The target is a bacterial DinB-like domain-containing protein. The site is a stretch of helix rich in alanine and valine, flanked by a glycine-rich loop and a loop carrying aspartates.

Target sequence: MAKLDLLIAALDTGHWELGEGFKGLPDEDVWKRPHPRLLSIGELATHIAYWEDFGLTGGTSGSPFLEQYAKYYTSSVDSPLVLDIGAEALYQEVERIHQVVKASLAAVQPDGEDKNPHREGWSWHQAIEYAVFHVAYHTGQIYSVRHLLGHETVDN

The starting design is a helical minibinder of 63 residues: SRRRRILRKYAELAVYRIRKSGGEEESREAVERTIRILREMLDFNDEEVEVFLRFVEEVLRER

In silico complex, binder last:
Amino acid sequence: MAKLDLLIAALDTGHWELGEGFKGLPDEDVWKRPHPRLLSIGELATHIAYWEDFGLTGGTSGSPFLEQYAKYYTSSVDSPLVLDIGAEALYQEVERIHQVVKASLAAVQPDGEDKNPHREGWSWHQAIEYAVFHVAYHTGQIYSVRHLLGHETVDN
Amino acid sequence: SRRRRILRKYAELAVYRIRKSGGEEESREAVERTIRILREMLDFNDEEVEVFLRFVEEVLRER
Repeated sequence: MAKLDLLIAALDTGHWELGEGFKGLPDEDVWKRPHPRLLSIGELATHIAYWEDFGLTGGTSGSPFLEQYAKYYTSSVDSPLVLDIGAEALYQEVERIHQVVKASLAAVQPDGEDKNPHREGWSWHQAIEYAVFHVAYHTGQIYSVRHLLGHETVDN
Repeated sequence: SRRRRILRKYAELAVYRIRKSGGEEESREAVERTIRILREMLDFNDEEVEVFLRFVEEVLRER
């Protein structure tokens, strides 16, 4: 577990940056695509939470919003997702899911070299490492979408 | 059902830890940590925790 603690800390940093993308975001903008070929902030955040939960626990968060996302995850560009949830409530649900994932990892205490049962061909180390990468680059997309919708972020 | 699927997934995670454990006490602790998550974070009731425990036994037998 100690080898994985740095990755979990990096995942927490990614979630902190994700939260900056939600600060001051109006509810009317969370599911708004600024362009037909881009995803909304809500779609990107739901995507982050869905794959973190699936890859690290096998989909055990119990989130009704992730269940709705699962219906659309194969072709989100052609099938916009709009959920009946505002910006702050969505962010809190994403963070609740992240806390469930962390608690599950702490309970499982996986050895990083062992096969991950949810990501075929991956070790636990690789699955957690990818979750770190995944939250980071989709948060970058969220910042860009936010800027296109006319809202500032702290630094970019 | 979705709730039963979640209980099964947690049983699989607990069995992973059980199989890596060095003894009965460590195995019991893995199960107890998982039950705490089910009750405190996911609001499963006692009846549903019993289903989880049955799944743990089933997954252990599958090897």

All structures and binding outcomes here are computed predictions, not measurements. Each mutant is built on the running best, initially the starting design, and compared with it.

## Mutant 1: I6V/R17E

Bearing I6V/R17E, the binder is predicted to bind far less strongly. In its first helix, I6 rests on target T60, while R17 touches target V108 and hydrogen-bonds to the Q109 backbone. The mutant has no reliable modelled placement. A glutamate may be repelled by nearby target D111, though the smaller valine could also contribute.

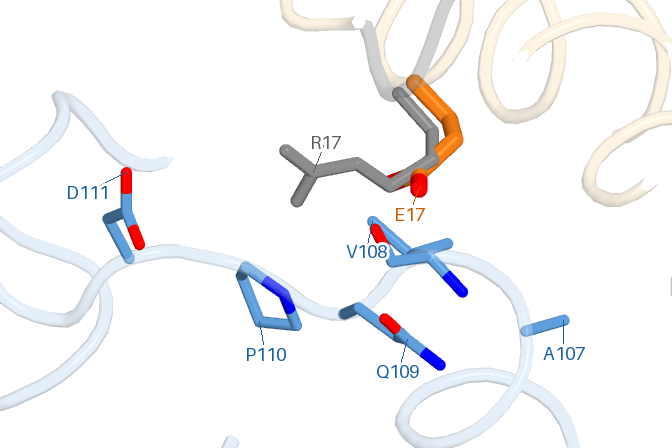
R17E near target V108, Q109 and D111, with the old side chain gray, the new one orange and target residues blue. Only one of the repeated predictions is pictured each time, with dashes for its possible hydrogen bonds; the discussion ignores those that don't recur across predictions.

## Mutant 2: R33F/M41W

The predicted outcome of R33F/M41W is a much less stable complex. In the binder's second helix, R33 hydrogen-bonds to the backbone of target A107, and M41 lies against target Q99, V100 and A103. No convincing complex emerges for the mutant. Phenylalanine cannot make that bond, and tryptophan may be too bulky here.

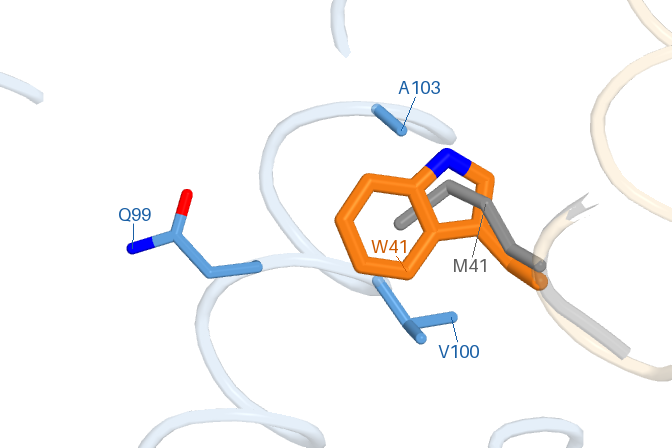
M41W beside target Q99, V100 and A103.

## Mutant 3: Y10L/Y16K

Against the running best, Y10L/Y16K is predicted to be far weaker. Both first-helix tyrosines make hydrogen bonds: Y10 to target T60, and Y16 to target D114 and the D111 backbone. Y16 also covers target V108 and P110. Losing both rings plausibly costs too much packing, but the mutant's position is too uncertain to tell.

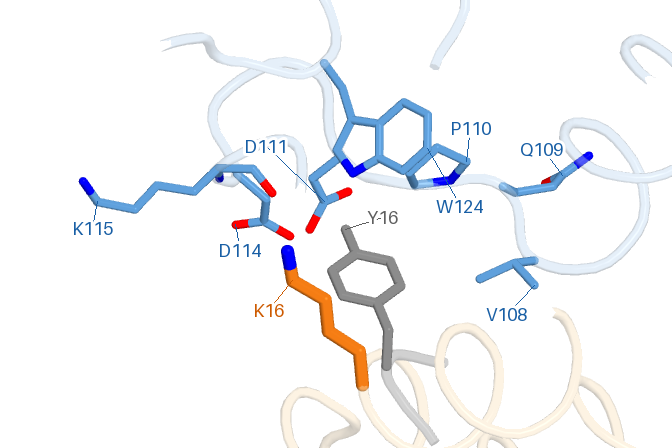
Y16K among target V108, P110, D111 and D114.

## Mutant 4: Y10F/V51E

Y10F/V51E strengthens predicted binding, and both changes carry forward. Binder F10 still lies against target T60, without the hydrogen bond. Position 51, in the binder's third helix, has no consistent target contact before or after.

Elsewhere, binder R5 gains a salt bridge to target E67, and binder R2 and I6 reach target P64 and G62, respectively. Binder K9 and K20 lose their packing on target T60 and D111. Dropping the hydroxyl may let the helix settle better, but an indirect effect of E51 is also possible.

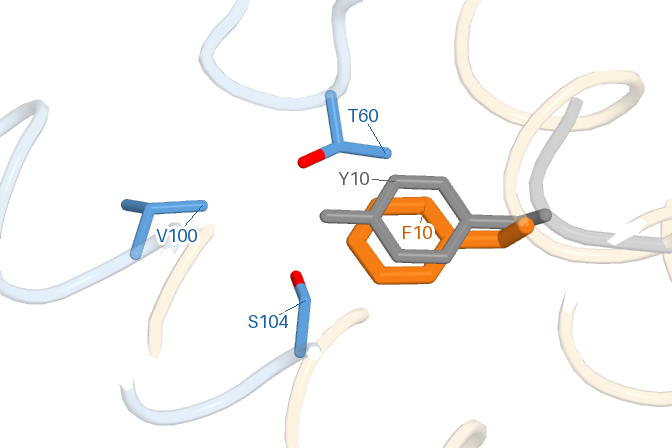
Y10F near target T60, V100 and S104.

## Mutant 5: Y16N/L42A

Introducing Y16N/L42A is expected to lower binding sharply. Binder Y16 spans target V108, P110, D114 and W124, while L42, on the second helix, meets target V100. Both replacements are much shorter and probably strip packing from two separate patches, although the model offers no dependable arrangement to inspect.

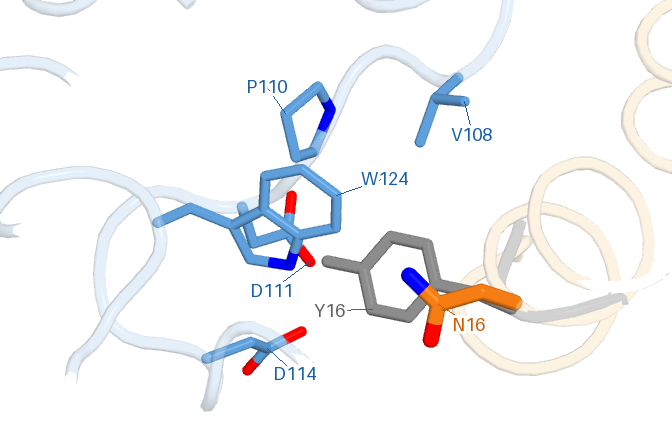
Y16N, overlaid on the earlier design's pose, with target V108, P110, D114 and W124.

## Mutant 6: I6T/L13V

With I6T/L13V in its first helix, the binder is predicted to hold the target far less tightly. I6 had leaned on target T60 and G62, whereas T6 hydrogen-bonds to the T60 and S61 backbone. Binder V13 keeps target V108 but trades T57 for A107. The binder shifts, and its R2 leaves target E67 for E93, beside the like-charged R96. The new polar contacts apparently fail to make up for the altered packing.

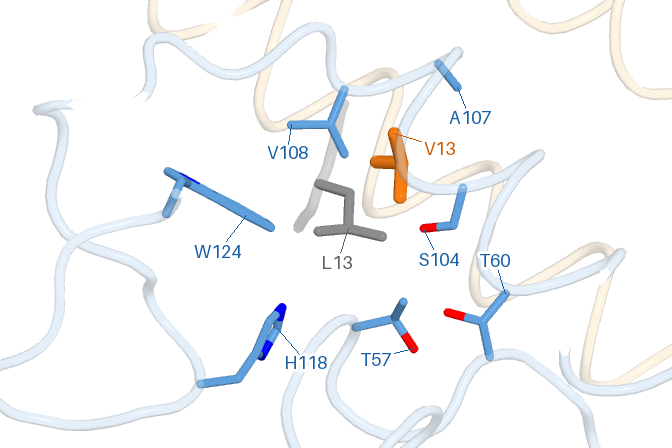
L13V with target T57, A107 and V108.

## Mutant 7: R5N/I37S

The computed outcome of R5N/I37S is a less stable complex. Binder N5 loses the salt bridge to target E67 and only grazes G62. On the second helix, S37 swaps packing on target A103 for a hydrogen bond to its backbone and contact with A107. The binder also shifts. Losing a charge pair and a nonpolar side chain could each be costly.

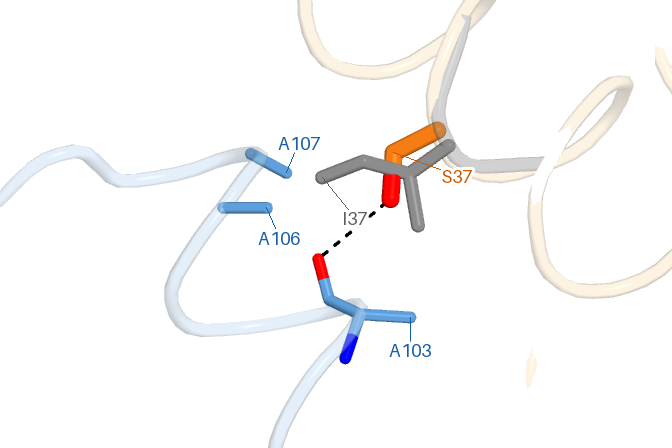
I37S beside target A103, A106 and A107, with the old binder overlaid on the new pose.

## Mutant 8: I6F/L13E

Compared with the running best, I6F/L13E comes out far weaker in the prediction. Binder I6 had contacted target T60 and G62, and L13 target T57 and V108, but the mutant cannot be placed with confidence. Partly burying a charge against valine is probably unfavorable, and phenylalanine may crowd the target's glycine-rich loop.

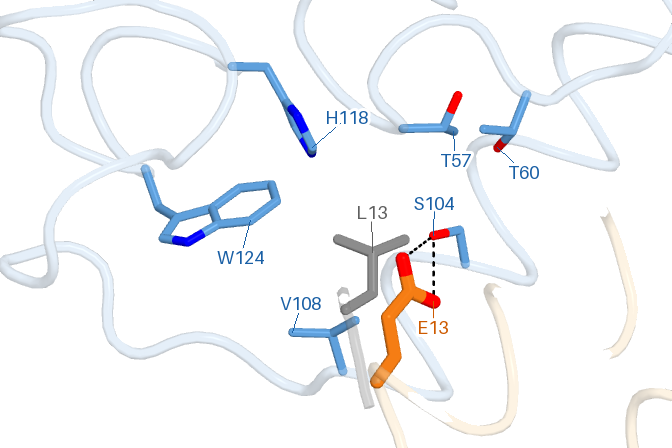
L13E near target T57, V108 and W124.

## Mutant 9: Y16F/K20L

Y16F/K20L greatly weakens predicted binding. Binder Y16 hydrogen-bonds to target D114 and the D111 backbone, and K20, one helical turn along, forms salt bridges with both aspartates. Neither new side chain can do this, and no trustworthy pose results. This suggests that the acidic loop needs polar partners.

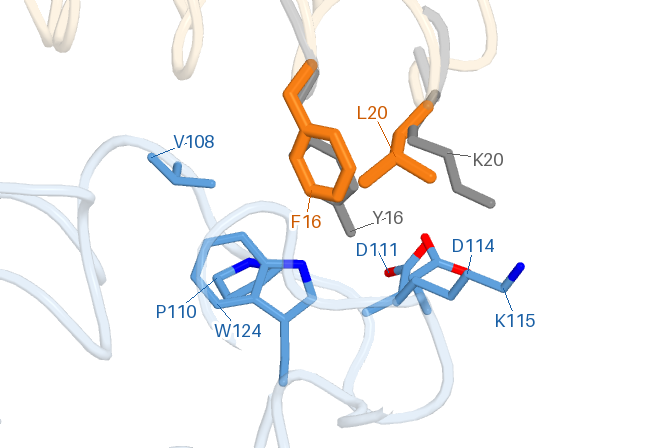
Y16F/K20L, overlaid on the earlier design's pose, near target D111, D114 and W124.

## Mutant 10: K9F/K20V

Introducing K9F/K20V is predicted to cut binding steeply. In the first helix, K9 had touched target G58, and K20 had paired with target D111 and D114. The mutant's contacts are unresolved. Losing those salt bridges is again a likely cost, though the ring at position 9 may also fit poorly.

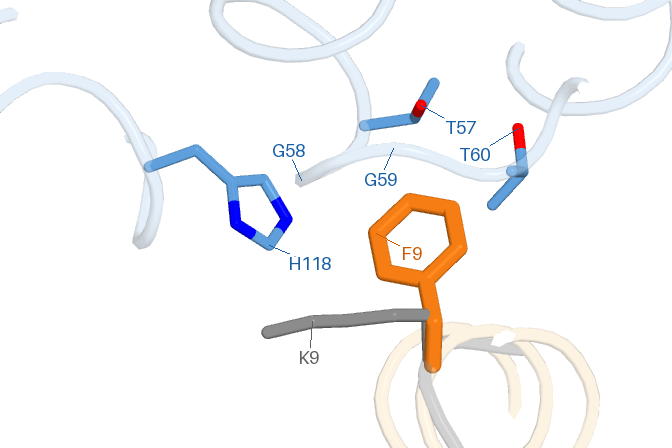
K9F, overlaid on the earlier design's pose, beside target G58, G59 and T60.

## Mutant 11: L13V/R33K

Carrying L13V/R33K, the binder is expected to bind much less strongly. Its V13 again exchanges target T57 for A107. Binder K33 merely brushes target A106 and Q109, losing arginine's hydrogen bond to the A107 backbone. Positive charge alone may not suffice at position 33, but L13V could also explain the drop.

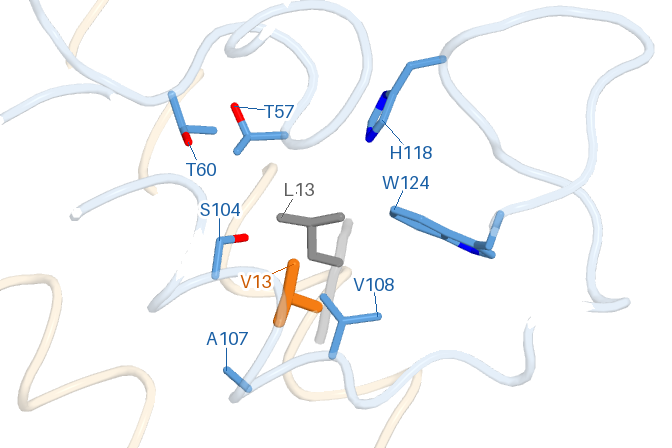
L13V among target T57, S104, A107 and V108.

## Mutant 12: F10Y/L42I

For F10Y/L42I, the modelled outcome is a strongly destabilized complex. Binder Y10 regains its hydrogen bond to target T60, while I42 contacts target S61 instead of V100. The packing of binder R2 on target P64 and of I6 on target G62, both gained in mutant 4, disappears. That fits a preference for phenylalanine at position 10, though isoleucine's different branching may matter too.

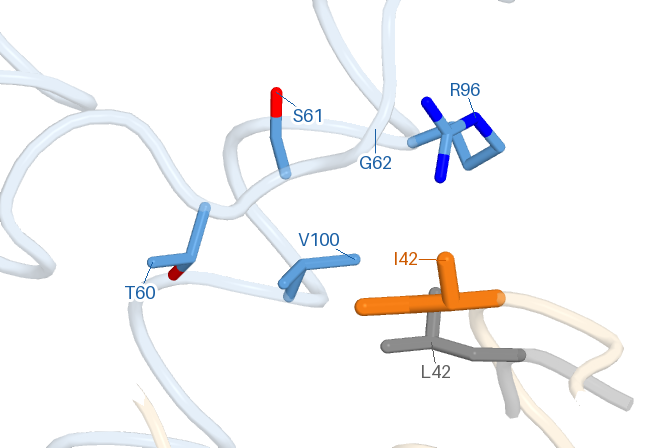
L42I near target S61 and V100.

## Mutant 13: R2Y/R33Y

Relative to the running best, R2Y/R33Y is computed to be much weaker. The changes remove binder R2's salt bridge to target E67 and the arginine at position 33 that bonds to the target's A107 backbone. No clear binding mode remains, perhaps because tyrosine lacks arginine's charge and flexible reach.

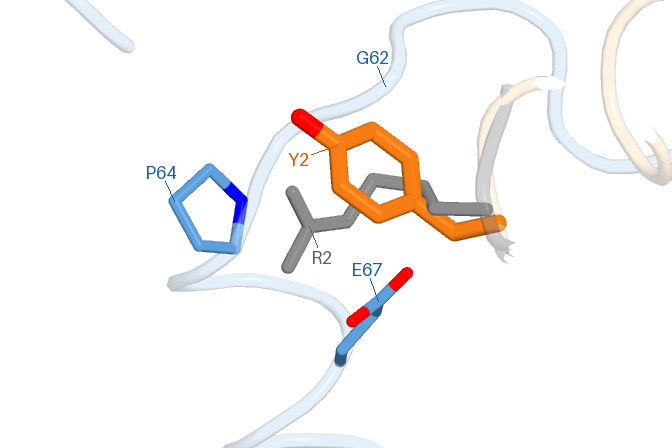
R2Y, overlaid on the earlier design's pose, with target G62, P64 and E67.

## Mutant 14: I37V/D43G

I37V/D43G strengthens modelled binding, and this mutant becomes the running best. Where binder I37 touched target A103, the smaller V37 nestles against A103, A106 and A107. Binder F10 also gains target S104. Position 43, in a binder loop, makes no lasting target contact either way. Valine may let the helices sit closer, or glycine may relax the loop, and the two effects cannot be separated.

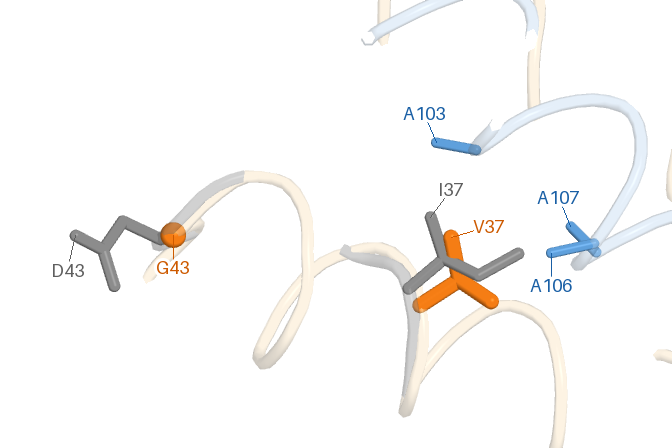
I37V/D43G with target A103, A106 and A107, the old binder overlaid on the new pose.

## Mutant 15: R2L/L13Y

Introducing R2L/L13Y is expected to reduce binding greatly. In the running best, binder R2 now pairs with target E93, despite the nearby positive R96, and L2 keeps only the contact with target G62. Binder Y13 reaches further than leucine, touching target W124 and hydrogen-bonding to H118 and the L56 and T57 backbone. These gains do not explain the result, which may reflect the lost salt bridge or strain from the larger ring.

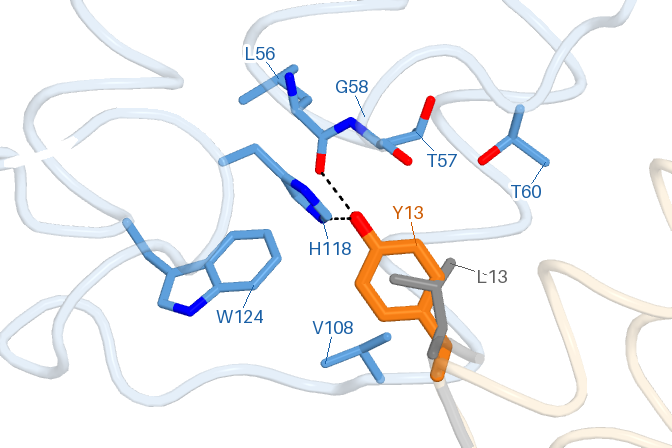
L13Y among target L56, T57, H118 and W124.

## Mutant 16: R2H/L42K

Bearing R2H/L42K, the binder is predicted to bind far more weakly. Its H2 gives up the salt bridge to target E93 for hydrogen bonds to E67 and the G62 backbone. Binder K42 keeps target V100 and bonds to the S61 backbone, but loses A103 and brings a positive charge near R96. Binder F10 also loses target S104. Repulsion and the missing salt bridge are both plausible causes.

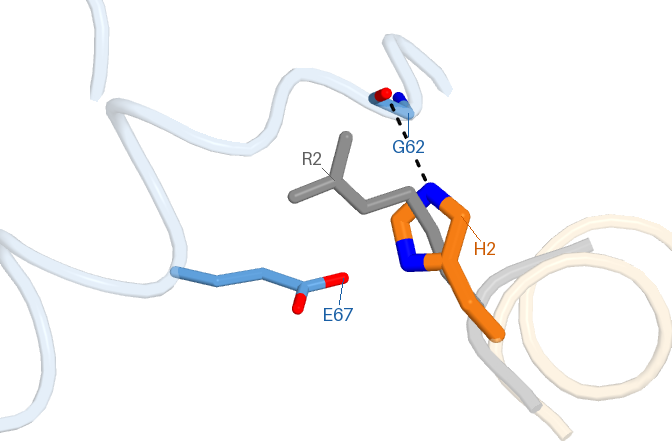
R2H near target G62 and E67, with the old binder overlaid on the new pose.

## What this target wants

The best design is mutant 14, which carries Y10F/I37V/D43G/V51E. Its interface is modelled with confidence, and it is predicted to bind far better than the start.

Final sequence: SRRRRILRKFAELAVYRIRKSGGEEESREAVERTIRVLREMLGFNDEEVEEFLRFVEEVLRER

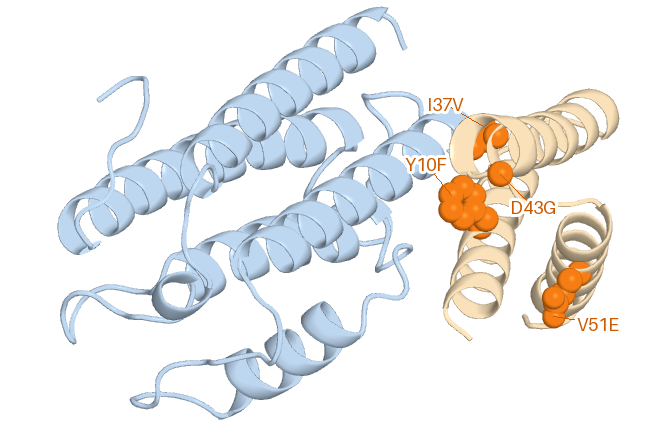
The whole final complex, with the target pale blue, the binder pale orange and the side chains that differ from the start as orange spheres.

The predictions favor a closely fitting nonpolar center. Binder F10 and L13 on the first helix, with V37, M41 and L42 on the second, cover the target helix from V100 to V108. The favored combination has a ring without a hydroxyl at position 10, leucines at 13 and 42, and a compact nonpolar side chain at 37.

Around that center, they favor long, positive side chains. Binder R2, R5 and R17 pair with target E93, E67 and D111, respectively, while binder K20 rests on target D114 and binder R33 bonds to the target backbone at A107 and V108. Binder Y16 supplies both a ring for packing and a hydrogen bond to target W124.

Because changes always came in pairs, each single-position preference is an inference. Taken together, the predictions argue against putting charges in the nonpolar center, shortening its leucines, or replacing the surrounding arginines, lysines and tyrosine, even when the replacement offers new hydrogen bonds.